# Reading an Interface Residue by Residue: A Nanobody on a DUF4180 Domain

The target is a DUF4180 domain-containing protein from a Spirochaetota bacterium. The binder, a nanobody, covers a surface built mainly from two helical stretches and the loops beside them. One stretch, around target residues D25 to D39, is rich in acid: D25, D28, D31 and D39 lie among the small or greasy residues G27, L30, A34 and A37. The other brings the basic residues K66 and K72 together with T69 and the aromatic ring of Y70. Charge of both signs and exposed hydrophobic surface therefore lie close together.

The structures and the binding outcomes here are computed; nothing has been measured in the laboratory.

Each variant below is compared with the reference, the best design so far, and a replacement is carried forward only if it improves on that design. The chemistry comes first in each case, so a reader can pause and guess. Residues are numbered sequentially along each chain, not by an antibody scheme.

Target sequence: MQFEKRDSPVGTVAVVTMLTNRIEDTGDFLDVLASGASDALVLKVEHLNPAFFDLKTGIAGDMLQKVSTYGKRLLIVGDFDDVESEALRDFIRESNRTGRGVFSNSLETGIAALR

Starting nanobody, the first reference: QVQLQESGGGLVQAGGSLRLSCAASGGTSSIKIMAWFRQAPGKAREFAAGIIWKSGSTDYEDSVKGRFTISRDNAKNTMYLQMNSLKPEDTAVYYCAADVFYRSSGGSGGYSKVYWGKGTQVTVSS

Computed backbone of the complex, before any changes:
Amino acid sequence: MQFEKRDSPVGTVAVVTMLTNRIEDTGDFLDVLASGASDALVLKVEHLNPAFFDLKTGIAGDMLQKVSTYGKRLLIVGDFDDVESEALRDFIRESNRTGRGVFSNSLETGIAALR
Amino acid sequence: QVQLQESGGGLVQAGGSLRLSCAASGGTSSIKIMAWFRQAPGKAREFAAGIIWKSGSTDYEDSVKGRFTISRDNAKNTMYLQMNSLKPEDTAVYYCAADVFYRSSGGSGGYSKVYWGKGTQVTVSS
Repeated sequence: MQFEKRDSPVGTVAVVTMLTNRIEDTGDFLDVLASGASDALVLKVEHLNPAFFDLKTGIAGDMLQKVSTYGKRLLIVGDFDDVESEALRDFIRESNRTGRGVFSNSLETGIAALR
Repeated sequence: QVQLQESGGGLVQAGGSLRLSCAASGGTSSIKIMAWFRQAPGKAREFAAGIIWKSGSTDYEDSVKGRFTISRDNAKNTMYLQMNSLKPEDTAVYYCAADVFYRSSGGSGGYSKVYWGKGTQVTVSS
């Protein structure tokens, strides 16, 4: 896997530019999070198994718990404007308010929202 | 099940050094990350340093970067934390942690679990 490193007000950011394999579960996520070796990790929605966005699986909660446990930040870039699920919209809204796990349609706006 | 045993804590003067050890036993083949967390009096337990068990890549919380060095000996299933230039603010119980991922047999999914040691006290006097 490959990263592009950036500086930001919250520290170093690792932007995933190439993944050999899609992130299928929390184990794969831990491997990517740790490999970035940065204060924040940036993923695109397409890097993740769609099951991450089905809240009944619990995977999104596990992902954000790991981010918190290791004192990291996470940005997921994708199209979140028309999310149909009320539960998912509420989850995204609350996560974005904390700024530790941010879901944004823009890399630059998303990085600026990390806290 | 993974079992963790810390050692190496103690009392040290500011500016001094200590080396912590954590021996892992049990089902260690599923360990993804080994880490040191610390809990100062009246505070929450927080991440200090981590190492990816397979690759050896390391990461540090900002307040310890440059002063602490995490390392491993895979043959002994042992992780170390070399703590240099210690400050009174480093006073805490230091916990070894193993973050393990168990894949379900038959396909997709699995679960993660964090195993904790009992902790070892580090006290830095001024």

## 1. F101W

F101 sits in CDR3, the nanobody's third binding loop. In the reference its aromatic ring packs against D25, T26 and G27 of the target, at the start of the acidic stretch. The replacement is tryptophan, which is also aromatic but larger.

Predicted affinity falls sharply, and the reference is unchanged. The model no longer places the variant confidently on the target, so no new contacts can be read. Since aromatic character is kept, the likelier problem is size: the bulkier ring system may not fit where phenylalanine does.

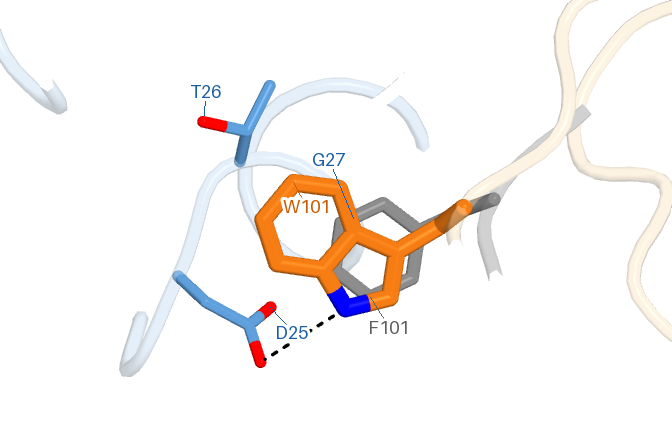
Close-up of F101W, with the old side chain in gray, the new one in orange and target residues D25, T26 and G27 in blue. Each close-up shows one of several predicted models, with close polar atoms joined by dashes; the description keeps to bonds found in a majority of the models.

## 2. K32G

K32 belongs to CDR1. Its side chain lies against G27 of the target and forms a salt bridge with the target's D31. Glycine in its place has no side chain at all.

The variant scores far below the reference, which stays in place. Here too the predicted complex loses its definition, leaving no dependable contacts to describe. The loss is consistent with the removal of a positive charge that faces an acidic residue.

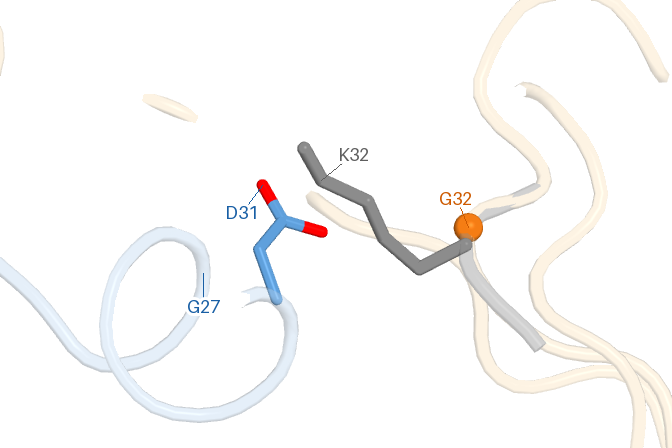
Close-up of K32G, with target residues G27 and D31.

## 3. S112Y

S112 lies late in CDR3 and makes a hydrogen bond to K66 of the target. The replacement, tyrosine, still carries a hydroxyl group, but on a much larger aromatic side chain.

This change is predicted to weaken binding greatly, so S112 remains in the reference. The variant has no reliably modelled interface. Because a hydroxyl is present in both residues, the added bulk is the more plausible cause.

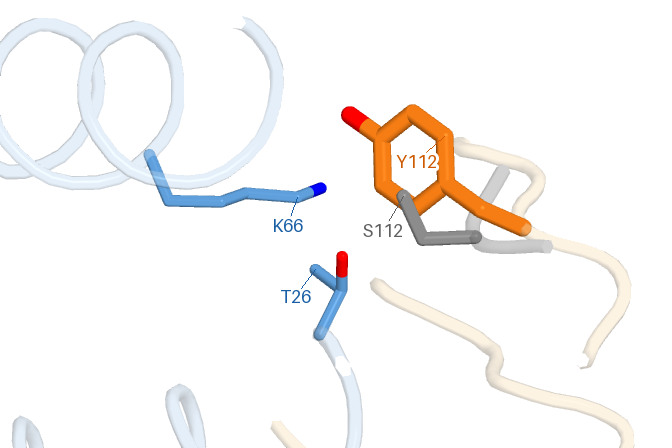
Close-up of S112Y, laid onto the earlier design's pose, with target residues T26 and K66.

## 4. S57K

S57 is in CDR2 and has no steady contact with the target. The replacement is lysine, which is longer and positively charged.

Predicted affinity rises plainly, and K57 enters the reference. The lysine now packs against S35 of the target, and its side chain hydrogen-bonds to that residue's backbone. The likely reason is simple reach: a longer polar side chain makes contacts where serine made none.

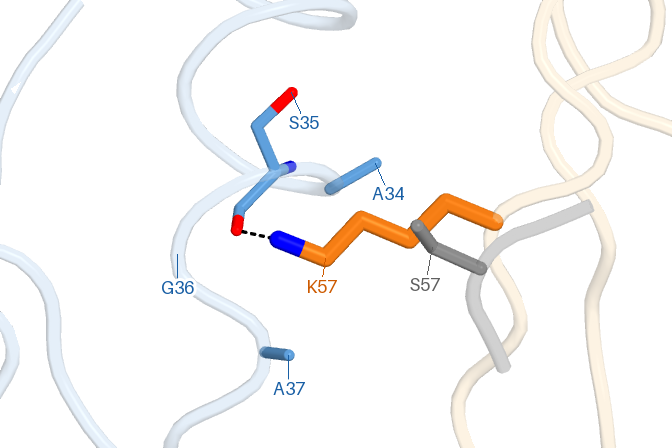
Close-up of S57K, with target residues A34, S35, G36 and A37.

## 5. V114I

V114, near the end of CDR3, only grazes K66 of the target. Isoleucine is also hydrophobic and is larger by one carbon.

The variant scores plainly above the reference, and I114 is carried forward alongside K57. Its own contacts remain light, though they now extend to T69 and Y70 as well as K66. Elsewhere, the binder's K32 gains packing on L30 and its I52 gains packing on D31, while K57 loses its hydrogen bond to the backbone of S35. A little more hydrophobic surface near Y70 may help, but contacts this faint do not fully explain the gain.

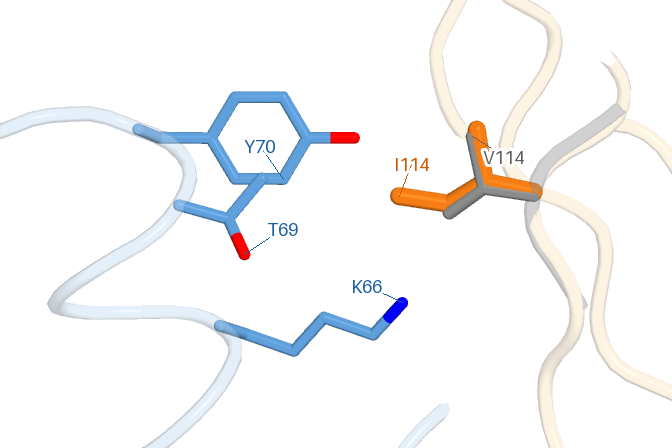
Close-up of V114I, with target residues K66, T69 and Y70.

## 6. I33L

I33, in CDR1, packs on two hydrophobic target residues, L30 and Y70. Leucine has the same number of carbons and a similar greasiness, but branches differently.

The replacement is predicted to diminish binding, by a plain margin though not a drastic one, and I33 stays. L33 still packs on Y70 but no longer on L30. With hydrophobicity nearly matched, the change in side-chain shape is the probable source of the loss.

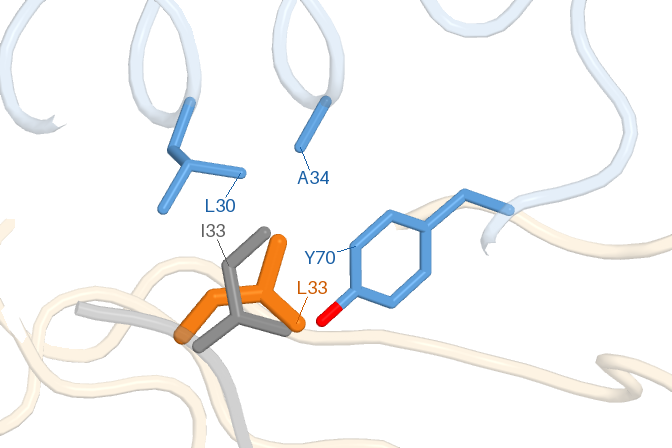
Close-up of I33L, with target residues L30, A34 and Y70.

## 7. G109V

G109 is a CDR3 residue without a steady target contact. Valine gives this position a branched, hydrophobic side chain.

Predicted affinity falls, again plainly rather than drastically, and the reference keeps its glycine. V109 does find contacts, packing on D25 and I59 of the target, and K57 regains its hydrogen bond to the backbone of S35. Against that, the binder's K32 loses its packing on L30, I52 its packing on D31, and R103 its salt bridge with D28. The new contacts probably do not repay those losses.

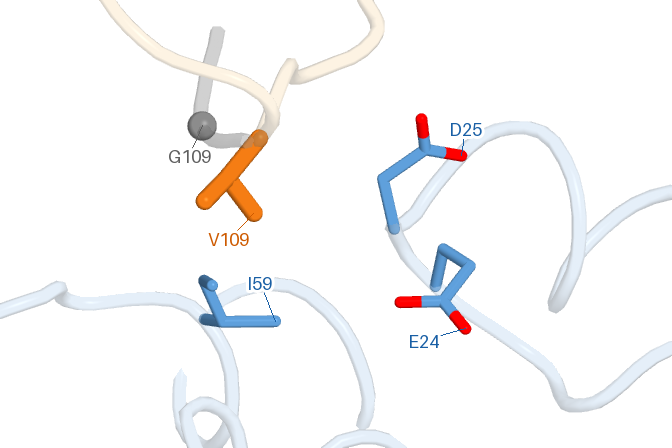
Close-up of G109V, with target residues E24, D25 and I59.

## 8. R103W

R103, in CDR3, forms salt bridges with two acidic target residues, D25 and D28. Tryptophan replaces it with a large, uncharged aromatic group.

This variant is predicted to bind far more weakly, and R103 is retained. No trustworthy placement emerges from the model, so the fate of the tryptophan is unknown. Loss of the positive charge opposite two acids offers a straightforward explanation.

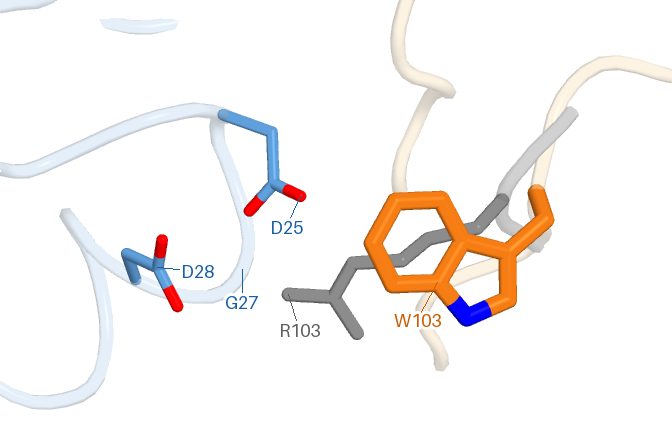
Close-up of R103W, with target residues D25, G27 and D28.

## 9. D99L

D99 in CDR3 faces the basic side of the site. It forms a salt bridge with K66 of the target, and both hydrogen-bonds to and packs on Y70. Leucine is of broadly similar size, but it is hydrophobic and uncharged.

Predicted affinity drops steeply, so the aspartate stays. The model gives the variant no well-defined interface. Leucine can offer neither a charge to K66 nor a side-chain hydrogen bond to Y70, which probably accounts for the fall.

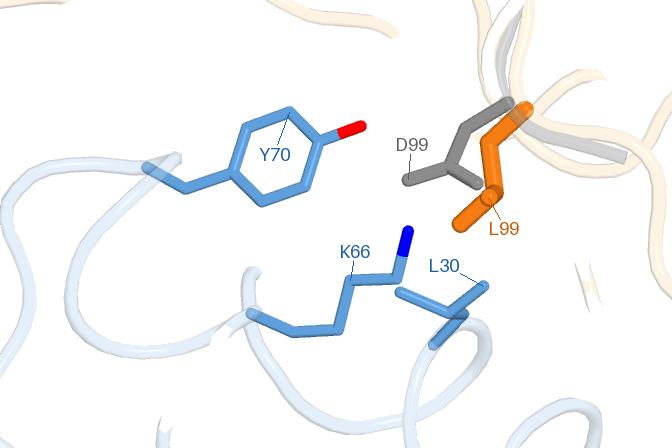
Close-up of D99L, laid onto the earlier design's pose, with target residues L30, K66 and Y70.

## 10. F101K

This variant returns to F101, whose ring packs on D25, T26 and G27 of the target. The replacement is lysine, a flexible, positively charged residue placed near several acids.

It scores far below the reference, which still holds phenylalanine. K101 does form salt bridges with D28 and D31, and it packs on G27. However, packing on D25 and T26 is gone, and the binder's R103 loses its own bridge to D28. The new charge pairs apparently cannot stand in for the aromatic ring.

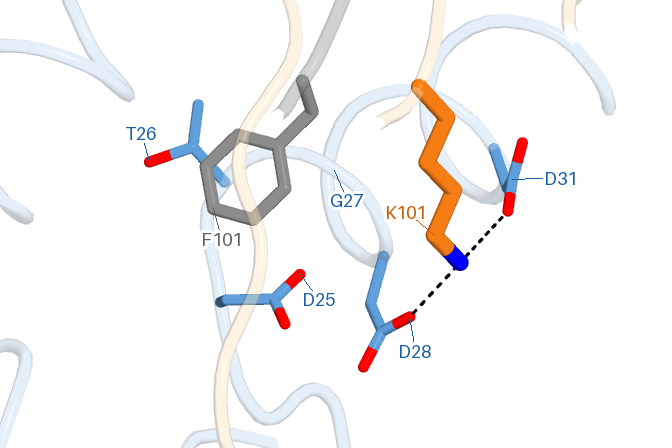
Close-up of F101K, with target residues D25, T26, G27, D28 and D31.

## 11. R103M

R103, with its salt bridges to D25 and D28, is replaced this time by methionine: long and flexible, but without charge.

The replacement is predicted to weaken binding severely, and the reference does not change. M103 makes only a glancing contact with D25. The binder's K32 also loses its packing on L30, and D99 its packing on Y70. As methionine keeps much of arginine's length, this result points to the missing charge.

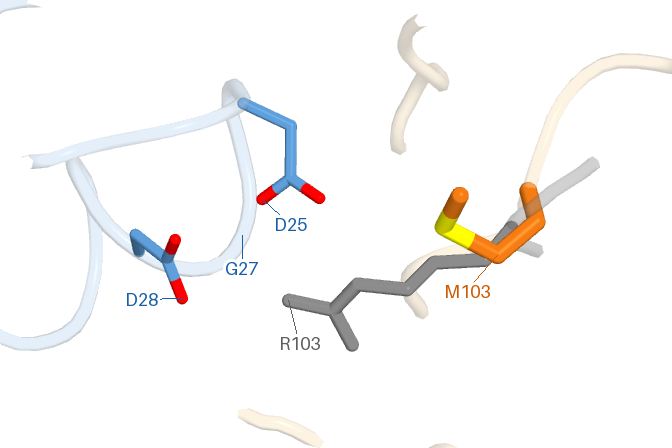
Close-up of R103M, with target residues D25, G27 and D28.

## 12. I33K

At I33, which packs on L30 and Y70 of the target, lysine now replaces isoleucine. It is long enough to reach across the surface, but it ends in a positive charge.

Predicted affinity falls sharply, and I33 stays in the reference. K33 still packs on Y70 but gives up L30. Three other packing contacts vanish: the binder's K32 with L30, I52 with S35, and D99 with Y70. A charged group is probably a poor match for this hydrophobic patch.

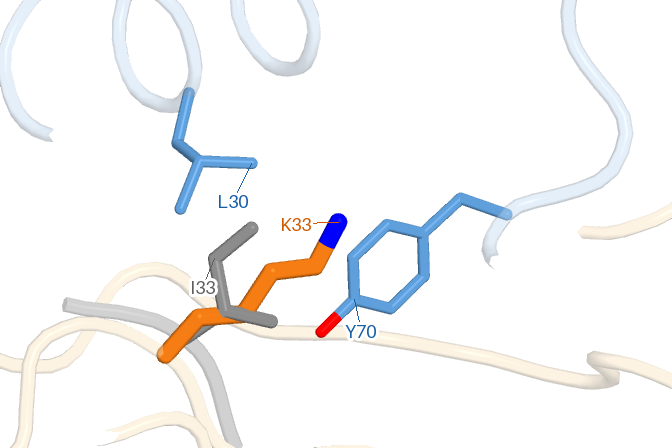
Close-up of I33K, with target residues L30 and Y70.

## 13. I52H

I52, in CDR2, packs on D31, A34 and S35 of the target. Histidine exchanges a purely hydrophobic side chain for an aromatic one that can also hydrogen-bond.

The variant scores far above the reference, and H52 joins K57 and I114 in it. H52 hydrogen-bonds to D31 and packs on D31 and A34, giving up the packing on S35. Nearby, the binder's K32 now packs on D31 and K57 on A37. A polar ring beside an acidic residue is a sensible pairing, and likely contributes to the gain.

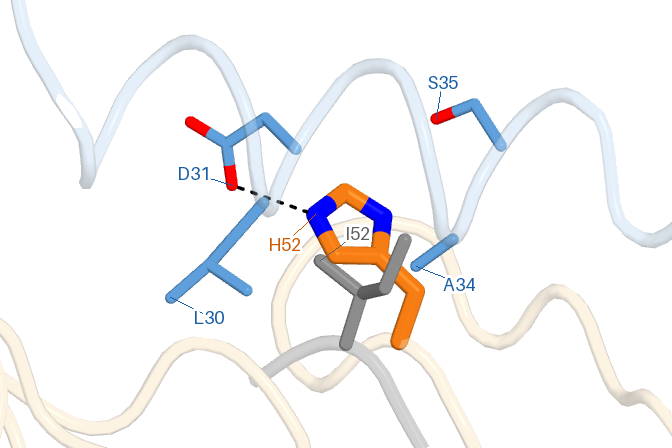
Close-up of I52H, with target residues L30, D31, A34 and S35.

## 14. D99N

D99 still pairs with K66 and contacts Y70 by hydrogen bond and packing. Asparagine is nearly the same size and remains polar, but carries no negative charge.

Binding is predicted to be much weaker, and D99 is kept. The variant's position on the target cannot be modelled with confidence. With size and polarity so closely preserved, the lost charge opposite K66 is the most likely cause.

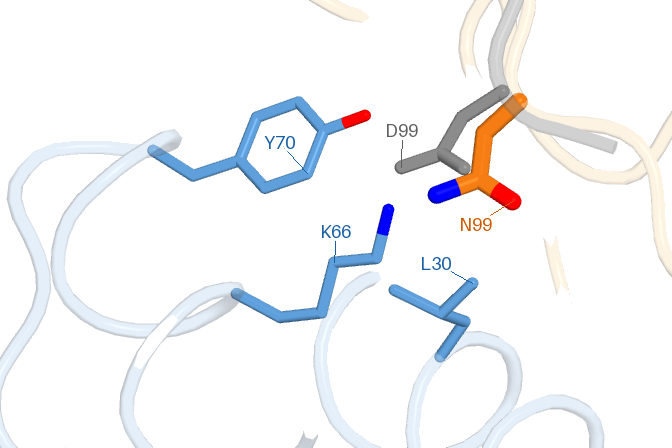
Close-up of D99N, laid onto the earlier design's pose, with target residues L30, K66 and Y70.

## 15. D59S

D59, in CDR2, packs on A37 of the target and forms a salt bridge with K72. Serine is smaller and uncharged.

Predicted affinity is essentially unchanged, and the reference keeps D59. S59 only brushes K72, so the salt bridge is lost. Meanwhile, the binder's H52 gains a hydrogen bond to S35, and its K65 a salt bridge with D39. These new contacts may offset the loss.

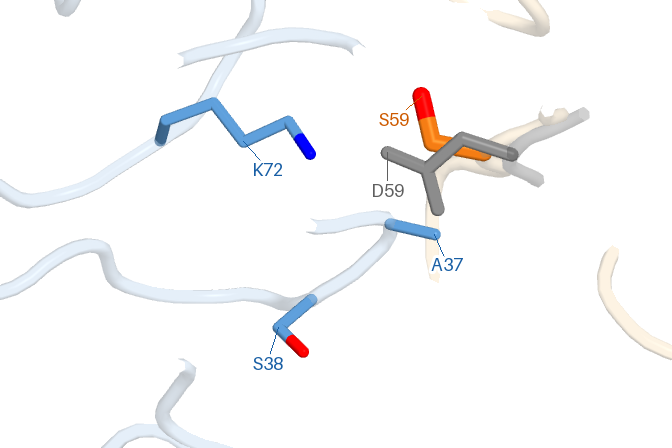
Close-up of D59S, with target residues A37, S38 and K72.

## The final design

The best design overall carries three replacements: S57K, V114I and I52H. Its predicted affinity is far above that of the starting nanobody, and its interface is modelled with confidence.

Final nanobody: QVQLQESGGGLVQAGGSLRLSCAASGGTSSIKIMAWFRQAPGKAREFAAGIHWKSGKTDYEDSVKGRFTISRDNAKNTMYLQMNSLKPEDTAVYYCAADVFYRSSGGSGGYSKIYWGKGTQVTVSS

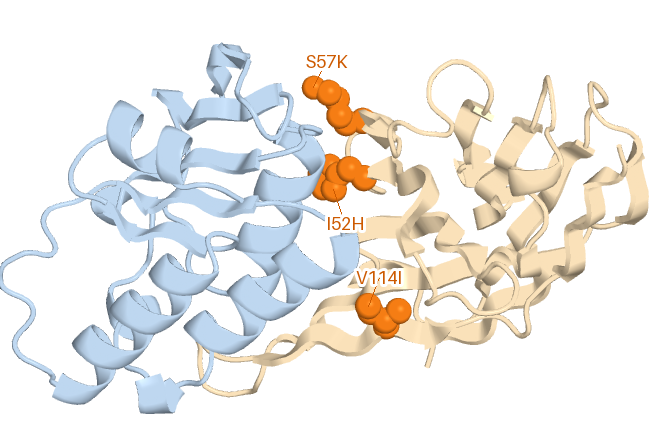
The whole final complex, with the target in pale blue, the binder in pale orange, and the side chains that differ from the start (H52, K57 and I114) as orange spheres.

## What this target wants from a binder

The predictions favor a binder that matches the target's charges on both sides of the site. Facing the acidic stretch, position 103 needs a positive side chain near D25: both uncharged replacements fare far worse. Position 32 also appears to want its lysine, close to D31, although only glycine was tried there. Facing K66, position 99 needs a true negative charge, since even the closely matched asparagine fails to substitute.

Between these charges, shape matters. Position 101 favors phenylalanine over both a larger aromatic and a flexible cation. Position 33 favors isoleucine against L30 and Y70; leucine costs something, and lysine much more.

In CDR2, the predictions favor histidine at 52, beside D31 and A34, and lysine at 57, near S35 and A37. Isoleucine at 114 also helps, for reasons its light contacts leave partly open. Position 59 seems tolerant: its salt bridge with K72 can be lost without a predicted penalty, at least in the final design's setting.

What to avoid is bulk at position 112, where tyrosine does badly, and probably a branched side chain at 109. More broadly, a new contact is not a gain in itself: K101 and V109 both make contacts, yet both variants are predicted to bind less well than the designs they came from.